# A nanobody against bacterial TatD hydrolase

The surface of TatD that this nanobody covers is made mostly of loops, with aromatic and aliphatic side chains set among charged ones. Nothing here has been assayed: all structures and effects on binding are model predictions.

Target sequence: MLVDSHAHLNFQAYKDDLSEVIGRCRQANMRVINIGAAYDTSLKAVNLALAEPSFYSAIGLHPTHVYDEEFKTEHYQDLIASSRGRVVAMGESGFDYFHIPELLEKGVKSIAEIKAKQEEVFRAHIKLARENNLALVVHGRNGKDDNTAYQDIYRVLKDENFQKGVIHCYGGNLEEAKAFVELGFYIGFTGIITFDKTGALAEIAQWIPEDKMLIETDAPYLTPEPNRGKRNEPIYVQHVAAKLSQIRNKNIDEIVEITGNNANKLFDLK

Starting nanobody: EVQLVESGGGVVQPGGSLRLSCVASRIYYRLESMAWYRQTPGNQRDWLATIEDDDIIDYADSVKGRFTVSRDNAKNTVYLQMNSLRPEDTALYYCRDIVRGYWGQGTLVTVSS

Predicted starting complex, target first:
Amino acid sequence: MLVDSHAHLNFQAYKDDLSEVIGRCRQANMRVINIGAAYDTSLKAVNLALAEPSFYSAIGLHPTHVYDEEFKTEHYQDLIASSRGRVVAMGESGFDYFHIPELLEKGVKSIAEIKAKQEEVFRAHIKLARENNLALVVHGRNGKDDNTAYQDIYRVLKDENFQKGVIHCYGGNLEEAKAFVELGFYIGFTGIITFDKTGALAEIAQWIPEDKMLIETDAPYLTPEPNRGKRNEPIYVQHVAAKLSQIRNKNIDEIVEITGNNANKLFDLK
Amino acid sequence: EVQLVESGGGVVQPGGSLRLSCVASRIYYRLESMAWYRQTPGNQRDWLATIEDDDIIDYADSVKGRFTVSRDNAKNTVYLQMNSLRPEDTALYYCRDIVRGYWGQGTLVTVSS
Repeated sequence: MLVDSHAHLNFQAYKDDLSEVIGRCRQANMRVINIGAAYDTSLKAVNLALAEPSFYSAIGLHPTHVYDEEFKTEHYQDLIASSRGRVVAMGESGFDYFHIPELLEKGVKSIAEIKAKQEEVFRAHIKLARENNLALVVHGRNGKDDNTAYQDIYRVLKDENFQKGVIHCYGGNLEEAKAFVELGFYIGFTGIITFDKTGALAEIAQWIPEDKMLIETDAPYLTPEPNRGKRNEPIYVQHVAAKLSQIRNKNIDEIVEITGNNANKLFDLK
Repeated sequence: EVQLVESGGGVVQPGGSLRLSCVASRIYYRLESMAWYRQTPGNQRDWLATIEDDDIIDYADSVKGRFTVSRDNAKNTVYLQMNSLRPEDTALYYCRDIVRGYWGQGTLVTVSS
């Protein structure tokens, strides 16, 4: 079964044609995990999961938004309680060092303050995930001159002794990927793998144990080949599966089954 | 309402260069995933290049090596540097906000001897 482990159908990008997008997901007989990035989009993700039998949700506050609103854990606990089991993860949370210069321009005075705030919120997500027996959806993004985001993710996960989750849209190096898999984490591959010219993601995808691979769109972003230039959507995750099929020298149906089973296991779907 | 505005089009000889710009009309509108397209009369728009919010870039084979896309977030602007221009590059050039679905009005590039 095709599973998109990370999508944002709960975002404004789909306001005019969401029903058609959902219709294509139903036609494909696929599961979709929609991911919140703030309280409002977390609520919308839960509402989609309650309306669509094959949809699930993660709820959280994205590291680029930690100055836009406070992470009020009671509000997220209420979402879990009202979701009828449709919330399967806390997230998206972690570290984003690419967007630090933009926060500094908005008057946040130091890089260290920004990193400390992202860490505080990330640790709060881990606490809620543990308390509710949920997986964690982890965001990591290095900056142009700061390659330490994945090292900081690893340090926090190790300190918290937390082992149930996925490193979404993986952008770290091979040695970091090995460390995350050793902790018990899954690695998420997006459409980037279909157009990445460096070969770095292909090397990781060739190495990774099969039981740790996930596929995702990150829709509406990062549209895989051959649909570059169009808005992404969950059905395009099949093109990520096709690329992994080539890299692993396996039939695409095997990749779909492996990654689907991995998502079902990680998130306890059903 | 947000308006995407292309500029920098014009007439150039074969082998010449042009730089196109695309800017959003509103100061609070942040450009995210942006693409460049071109269109000749009677044909559909052809995708040329995409630049993601995080500077991940991809090009169509027809322009790879000749065209370069870049962005300047401080100016809220995306650029298309076109080098080694050929007569078949004559077209109306559009930028697109992929996520939100907005198109610019286009800027005309004519490559003629």

Residues are numbered sequentially along each chain, not by an antibody scheme. At the start, the binder's CDR2 spans target Phe98, Arg141, Phe195 and Arg228, while CDR3 lies against target Pro220, Tyr221 and Gly229. Each design mutates the incumbent, the best design so far, and is compared with it.

## 1. R30D/I98L/V99Y

For R30D/I98L/V99Y, the model expects binding to fall sharply. In the incumbent, CDR1 Arg30 forms a salt bridge with target Glu102, CDR3 Ile98 rests on target Gly229, and Val99 meets target Pro220 and Tyr221. The variant has no reliable docked structure. Charge repulsion at position 30 and crowding at 99 are both plausible, but cannot be separated.

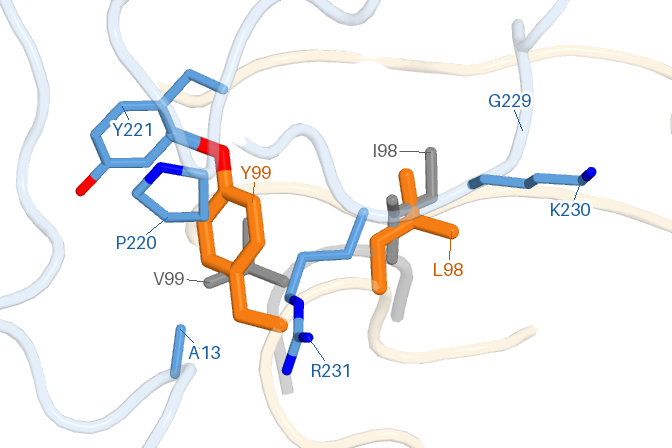
V99Y and I98L near target Pro220, Tyr221 and Gly229, with old side chains gray, new ones orange and target residues blue. The close-ups each come from a single predicted structure, whose polar contacts are dashed; the description keeps to bonds found in a majority of the models.

## 2. E52D

What E52D produces is essentially unaltered predicted binding. The shorter CDR2 acid keeps the salt bridge to target Arg228 and the contact with target Leu222, and adds a hydrogen bond to that leucine's backbone. Either acid seems to serve, and the incumbent keeps Glu52.

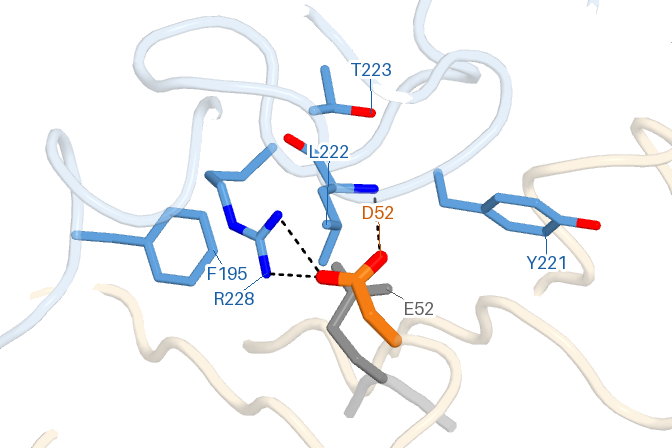
E52D with target Leu222 and Arg228.

## 3. T50Y/D54E/I98N

Once T50Y/D54E/I98N is introduced, the modelled interaction weakens greatly. The mutations put a large ring where CDR2 Thr50 meets target Arg228, lengthen the acid paired with target Arg141, and make the residue over target Gly229 polar. The model cannot place this variant with confidence, and no one mutation can be blamed.

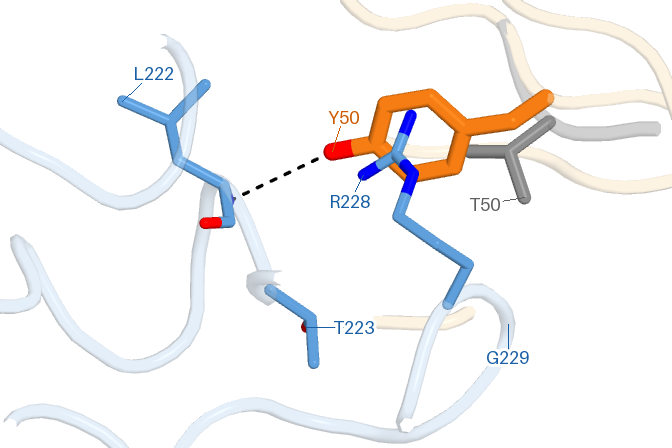
T50Y with target Arg228 and Gly229.

## 4. D54Y

In silico, the D54Y variant's affinity improves over the incumbent. CDR2 Asp54 touches target Phe98 and holds target Arg141 through a salt bridge and a backbone hydrogen bond. Tyrosine gives up those bonds, but lies against target Phe98, His99 and Arg141 and hydrogen-bonds to target Asp96. A broad ring probably suits this partly aromatic patch better than an exposed ion pair does. This design becomes the incumbent.

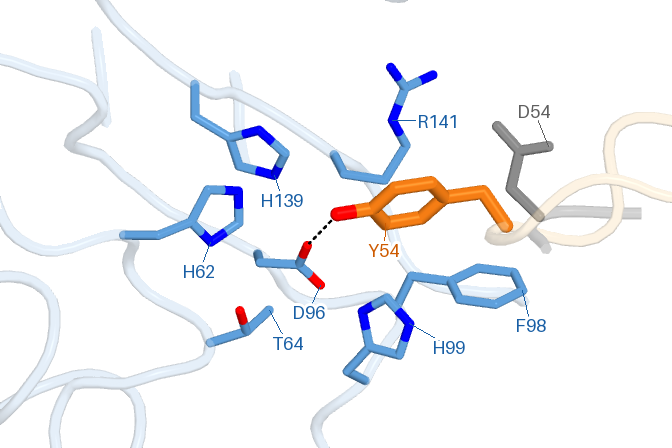
D54Y among target Asp96, Phe98, His99 and Arg141.

## 5. D58N/R96V/V99G

With D58N/R96V/V99G included, the binder is predicted to underperform the incumbent. In CDR2, neutral Asn58 still hydrogen-bonds to target Arg228, but lacks the aspartate's salt bridges to it and to target Lys197, as well as the contact with target Phe195.

In CDR3, Val96 loses the arginine's hydrogen bond to the target Gly229 backbone. Gly99 trades side-chain contact with target Ala13, Pro220 and Tyr221 for a backbone hydrogen bond to Ala13. The binder also shifts, pulling its Ile98 off the target. Any of these losses could contribute.

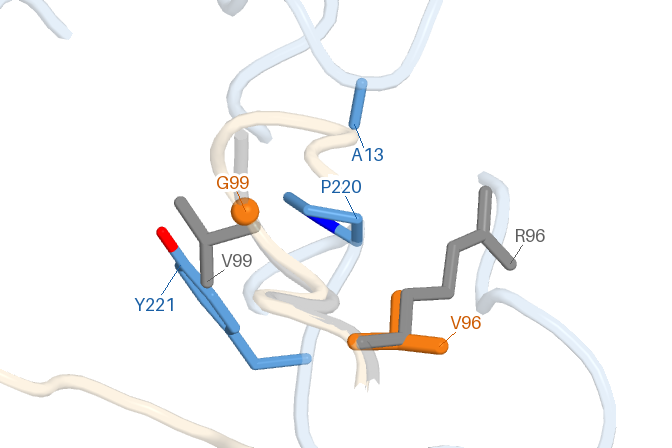
V99G and R96V near target Ala13, Pro220 and Tyr221, with the old binder laid onto the new pose.

## 6. I98V/V99T/G101Q

For I98V/V99T/G101Q, all in CDR3, the model expects binding to rise. The smaller Val98 stays on target Gly229 and Lys230 but leaves Arg231, which Gln101 now reaches from a position that had no stable contact. Thr99, similar in shape to valine, remains against target Pro220 and Tyr221 while losing Ala13.

CDR2 adjusts too. Thr50 gains a hydrogen bond to the target Gly229 backbone, Asp53 gains target Phe98 and Arg141, and Tyr54 retains only Phe98. The credit belongs to the mutations as a set, and this design becomes the incumbent.

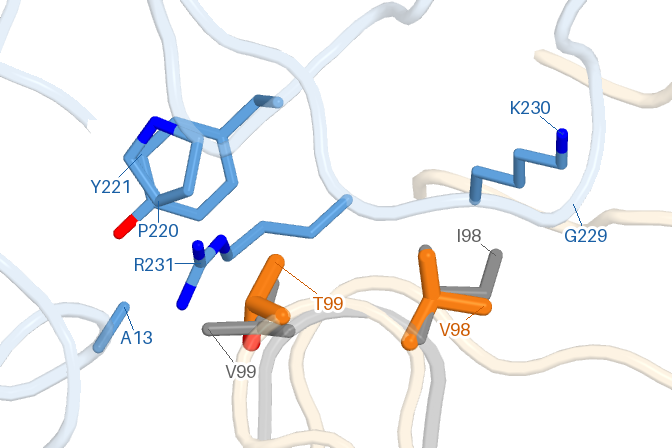
V99T and I98V with target Pro220, Tyr221, Gly229, Lys230 and Arg231.

## 7. S33L

What S33L produces is much weaker predicted binding. CDR1 Ser33 only grazes target Tyr221, whereas leucine presses against both Pro220 and Tyr221. Meanwhile binder Thr50 loses target Arg228 and Gly229, and binder Asp58 loses target Phe195. The added bulk may keep CDR2 from seating properly.

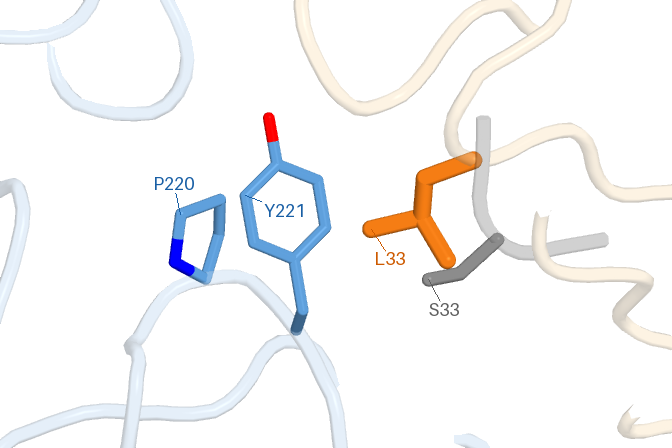
S33L beside target Pro220 and Tyr221.

## 8. D53Y

Once D53Y is introduced, the modelled interaction persists about unaltered. CDR2 Asp53 touches target Phe98, hydrogen-bonds to His99 and pairs with Arg141. Tyrosine instead leans on target Tyr221, while binder Tyr54 regains target Arg141 and binder Asp55 loses its salt bridge there. Gains and losses appear to cancel, and the mutation is not kept.

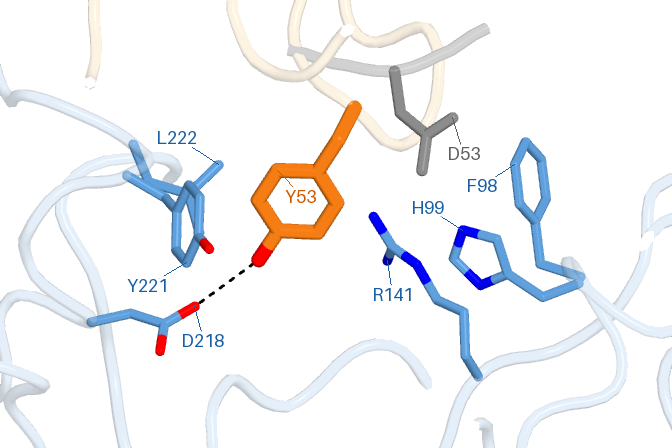
D53Y among target Phe98, His99, Arg141 and Tyr221.

## 9. V98W

In silico, the V98W variant's affinity declines steeply relative to the incumbent. Tryptophan adds target Arg231 to the valine's contacts with Gly229 and Lys230. However, the binder moves: its Thr50 leaves target Arg228 and Gly229, and its Asp53 leaves target Phe98. The indole is probably too large to sit on this loop without displacing the rest of the interface.

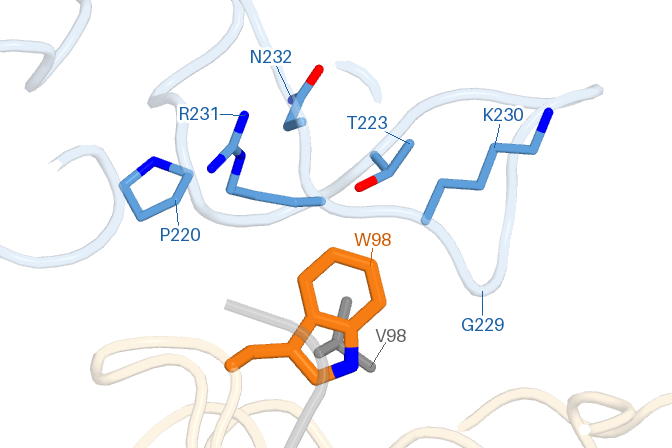
V98W against target Gly229, Lys230 and Arg231.

## 10. D58F

With D58F included, the binder is predicted to fall far short of the incumbent. Asp58 touches target Phe195 and forms a salt bridge with target Arg228, though it sits near the like-charged Glu225. A ring might suit Phe195, yet no trustworthy complex emerges. Lost charge pairing, added bulk or both may be responsible.

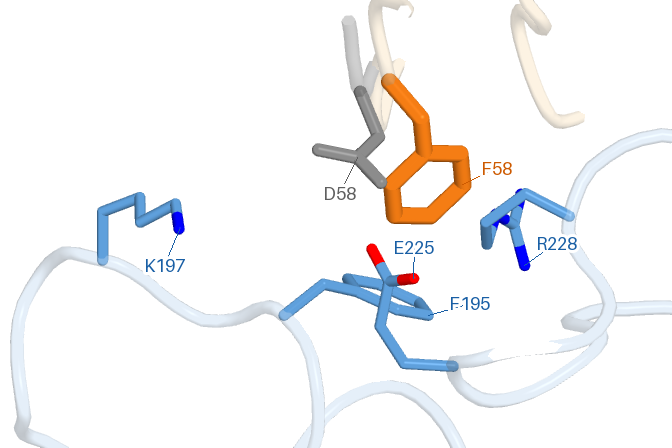
D58F near target Phe195, Lys197, Glu225 and Arg228.

## 11. D55N/R96P/T99F

For D55N/R96P/T99F, the model expects binding to drop heavily. Asn55 removes a CDR2 charge paired with target Arg141. Pro96 constrains the CDR3 backbone where arginine only brushes target Gly229, and Phe99 adds bulk at target Pro220 and Tyr221. With no dependable pose, the cause stays unresolved.

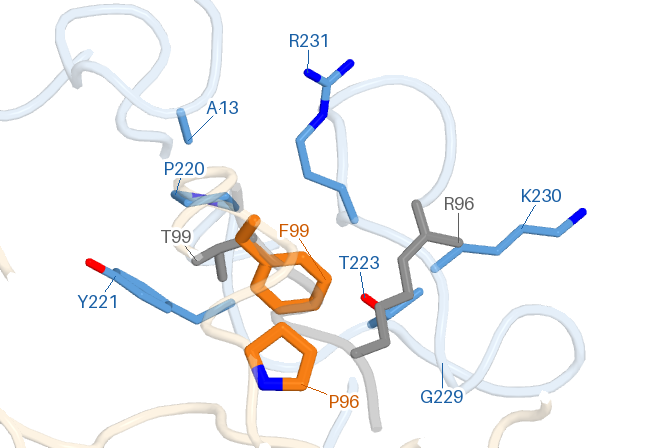
T99F and R96P near target Pro220, Tyr221 and Gly229.

## 12. R96H

What R96H produces is about the same predicted binding. Histidine, like arginine, makes only glancing contact with target Gly229, which suggests this side chain contributes little in the incumbent. Elsewhere, binder Asp58 pairs with target Lys197 and binder Gln101 hydrogen-bonds to target Arg231, while Thr50 loses its hydrogen bond. Arg96 stays.

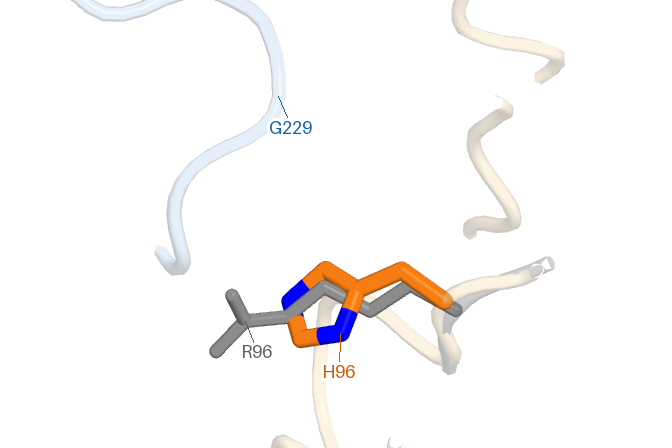
R96H beside target Gly229.

## 13. E32V/E52R/I56V

Once E32V/E52R/I56V is introduced, the modelled interaction weakens drastically. In the incumbent, CDR1 Glu32 hydrogen-bonds to target Tyr221, Glu52 pairs with target Arg228, and CDR2 Ile56 sits against target Phe195 and Leu222. The variant's placement is uncertain. Facing Arg228 with another arginine is a likely liability, but the lost hydrogen bond and trimmed hydrophobic side chain may also matter.

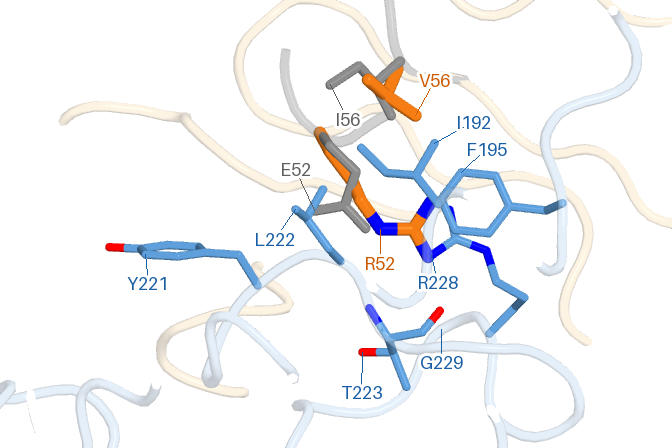
E52R and I56V near target Phe195, Leu222 and Arg228, with the variant laid onto the earlier design's pose.

## 14. S33I

In silico, the S33I variant's affinity declines relative to the incumbent, though less than with leucine. Isoleucine makes fuller contact with target Tyr221 than serine does, but binder Thr99 loses that same ring. Both larger residues disturb other contacts, suggesting that position 33 has little room to spare.

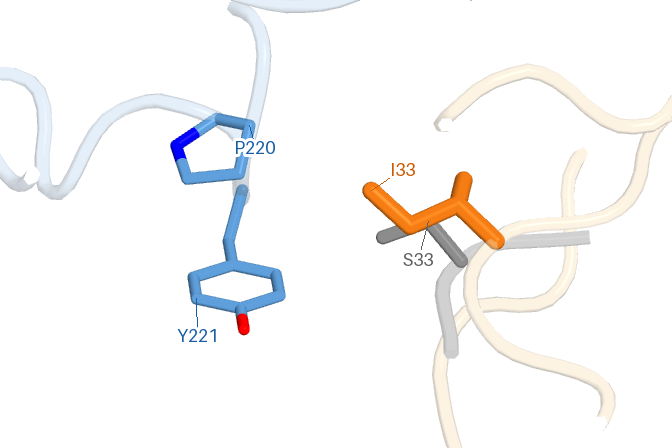
S33I next to target Pro220 and Tyr221.

## 15. D53K

With D53K included, the binder is expected to track the incumbent closely. Lysine gives up the aspartate's contacts with target Phe98, His99 and Arg141, forming a salt bridge with target Asp218 and lying along Tyr221 instead. Position 53 seems to tolerate an acid, a base or a ring because each finds a partner. Asp53 stays.

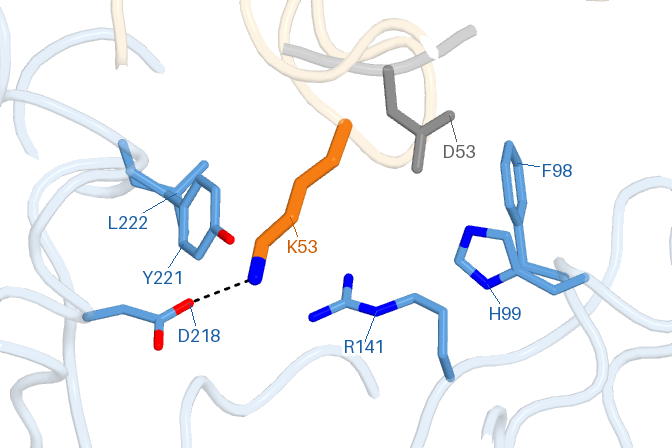
D53K among target Phe98, His99, Arg141, Asp218 and Tyr221.

## 16. Y54D

For Y54D, the model expects binding to fall. In place of a ring against target Phe98, the restored aspartate touches that residue and recovers its salt bridge and backbone hydrogen bond with target Arg141. However, binder Asp53 loses both Phe98 and Arg141, perhaps because neighbouring acids compete for the arginine. Tyrosine is thus favored over aspartate with either version of CDR3, and it stays.

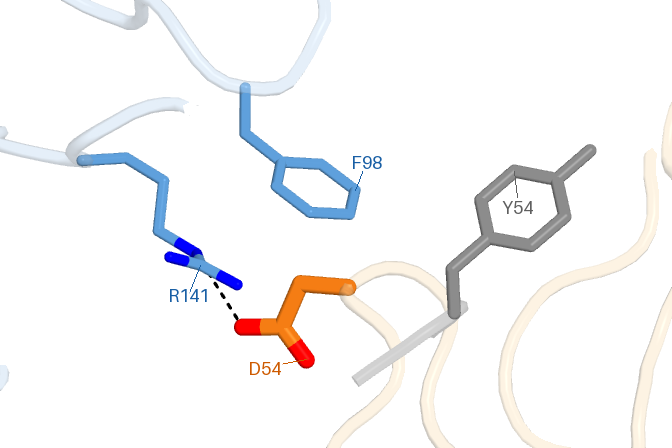
Y54D with target Phe98 and Arg141, the old binder laid onto the new pose.

## What the predictions favor

The best design overall is design 6, which carries D54Y/I98V/V99T/G101Q. It is predicted to bind far better than the starting nanobody, with a confidently modelled interface.

Final nanobody: EVQLVESGGGVVQPGGSLRLSCVASRIYYRLESMAWYRQTPGNQRDWLATIEDYDIIDYADSVKGRFTVSRDNAKNTVYLQMNSLRPEDTALYYCRDVTRQYWGQGTLVTVSS

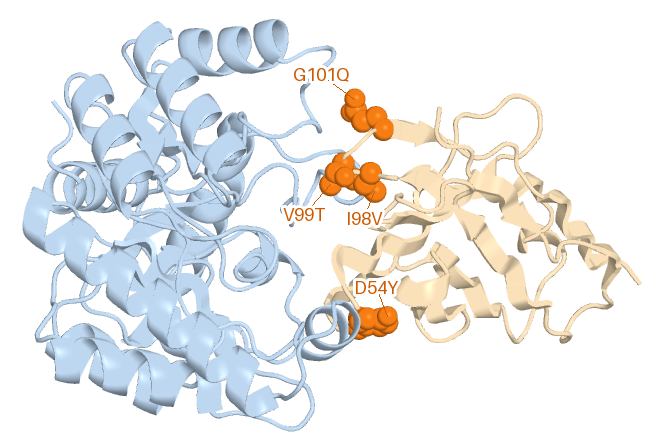
The whole final complex, with the target pale blue, the binder pale orange and side chains that differ from the start as orange spheres.

CDR2 carries much of the interface. The predictions favor tyrosine at binder position 54 against target Phe98, the only improvement traced to a single mutation. They also favor keeping acids at 52 (glutamate or aspartate) and 58, facing target Arg228. Thr50, Asp55 and the hydrophobic Ile56 add contacts, as does CDR1 Glu32, though none is tested alone.

In CDR3, the favored set is compact Val98 and Thr99 over target Gly229, Lys230, Pro220 and Tyr221, with Gln101 reaching target Arg231. Binder position 53 accepts varied chemistry, and 96 accepts histidine for arginine, without predicted gain.

The changes to avoid are leucine or isoleucine in place of the small Ser33, tryptophan at 98, phenylalanine at 58 and a return to aspartate at 54. On this surface, extra local contact is not favored when it unseats the rest of the binder.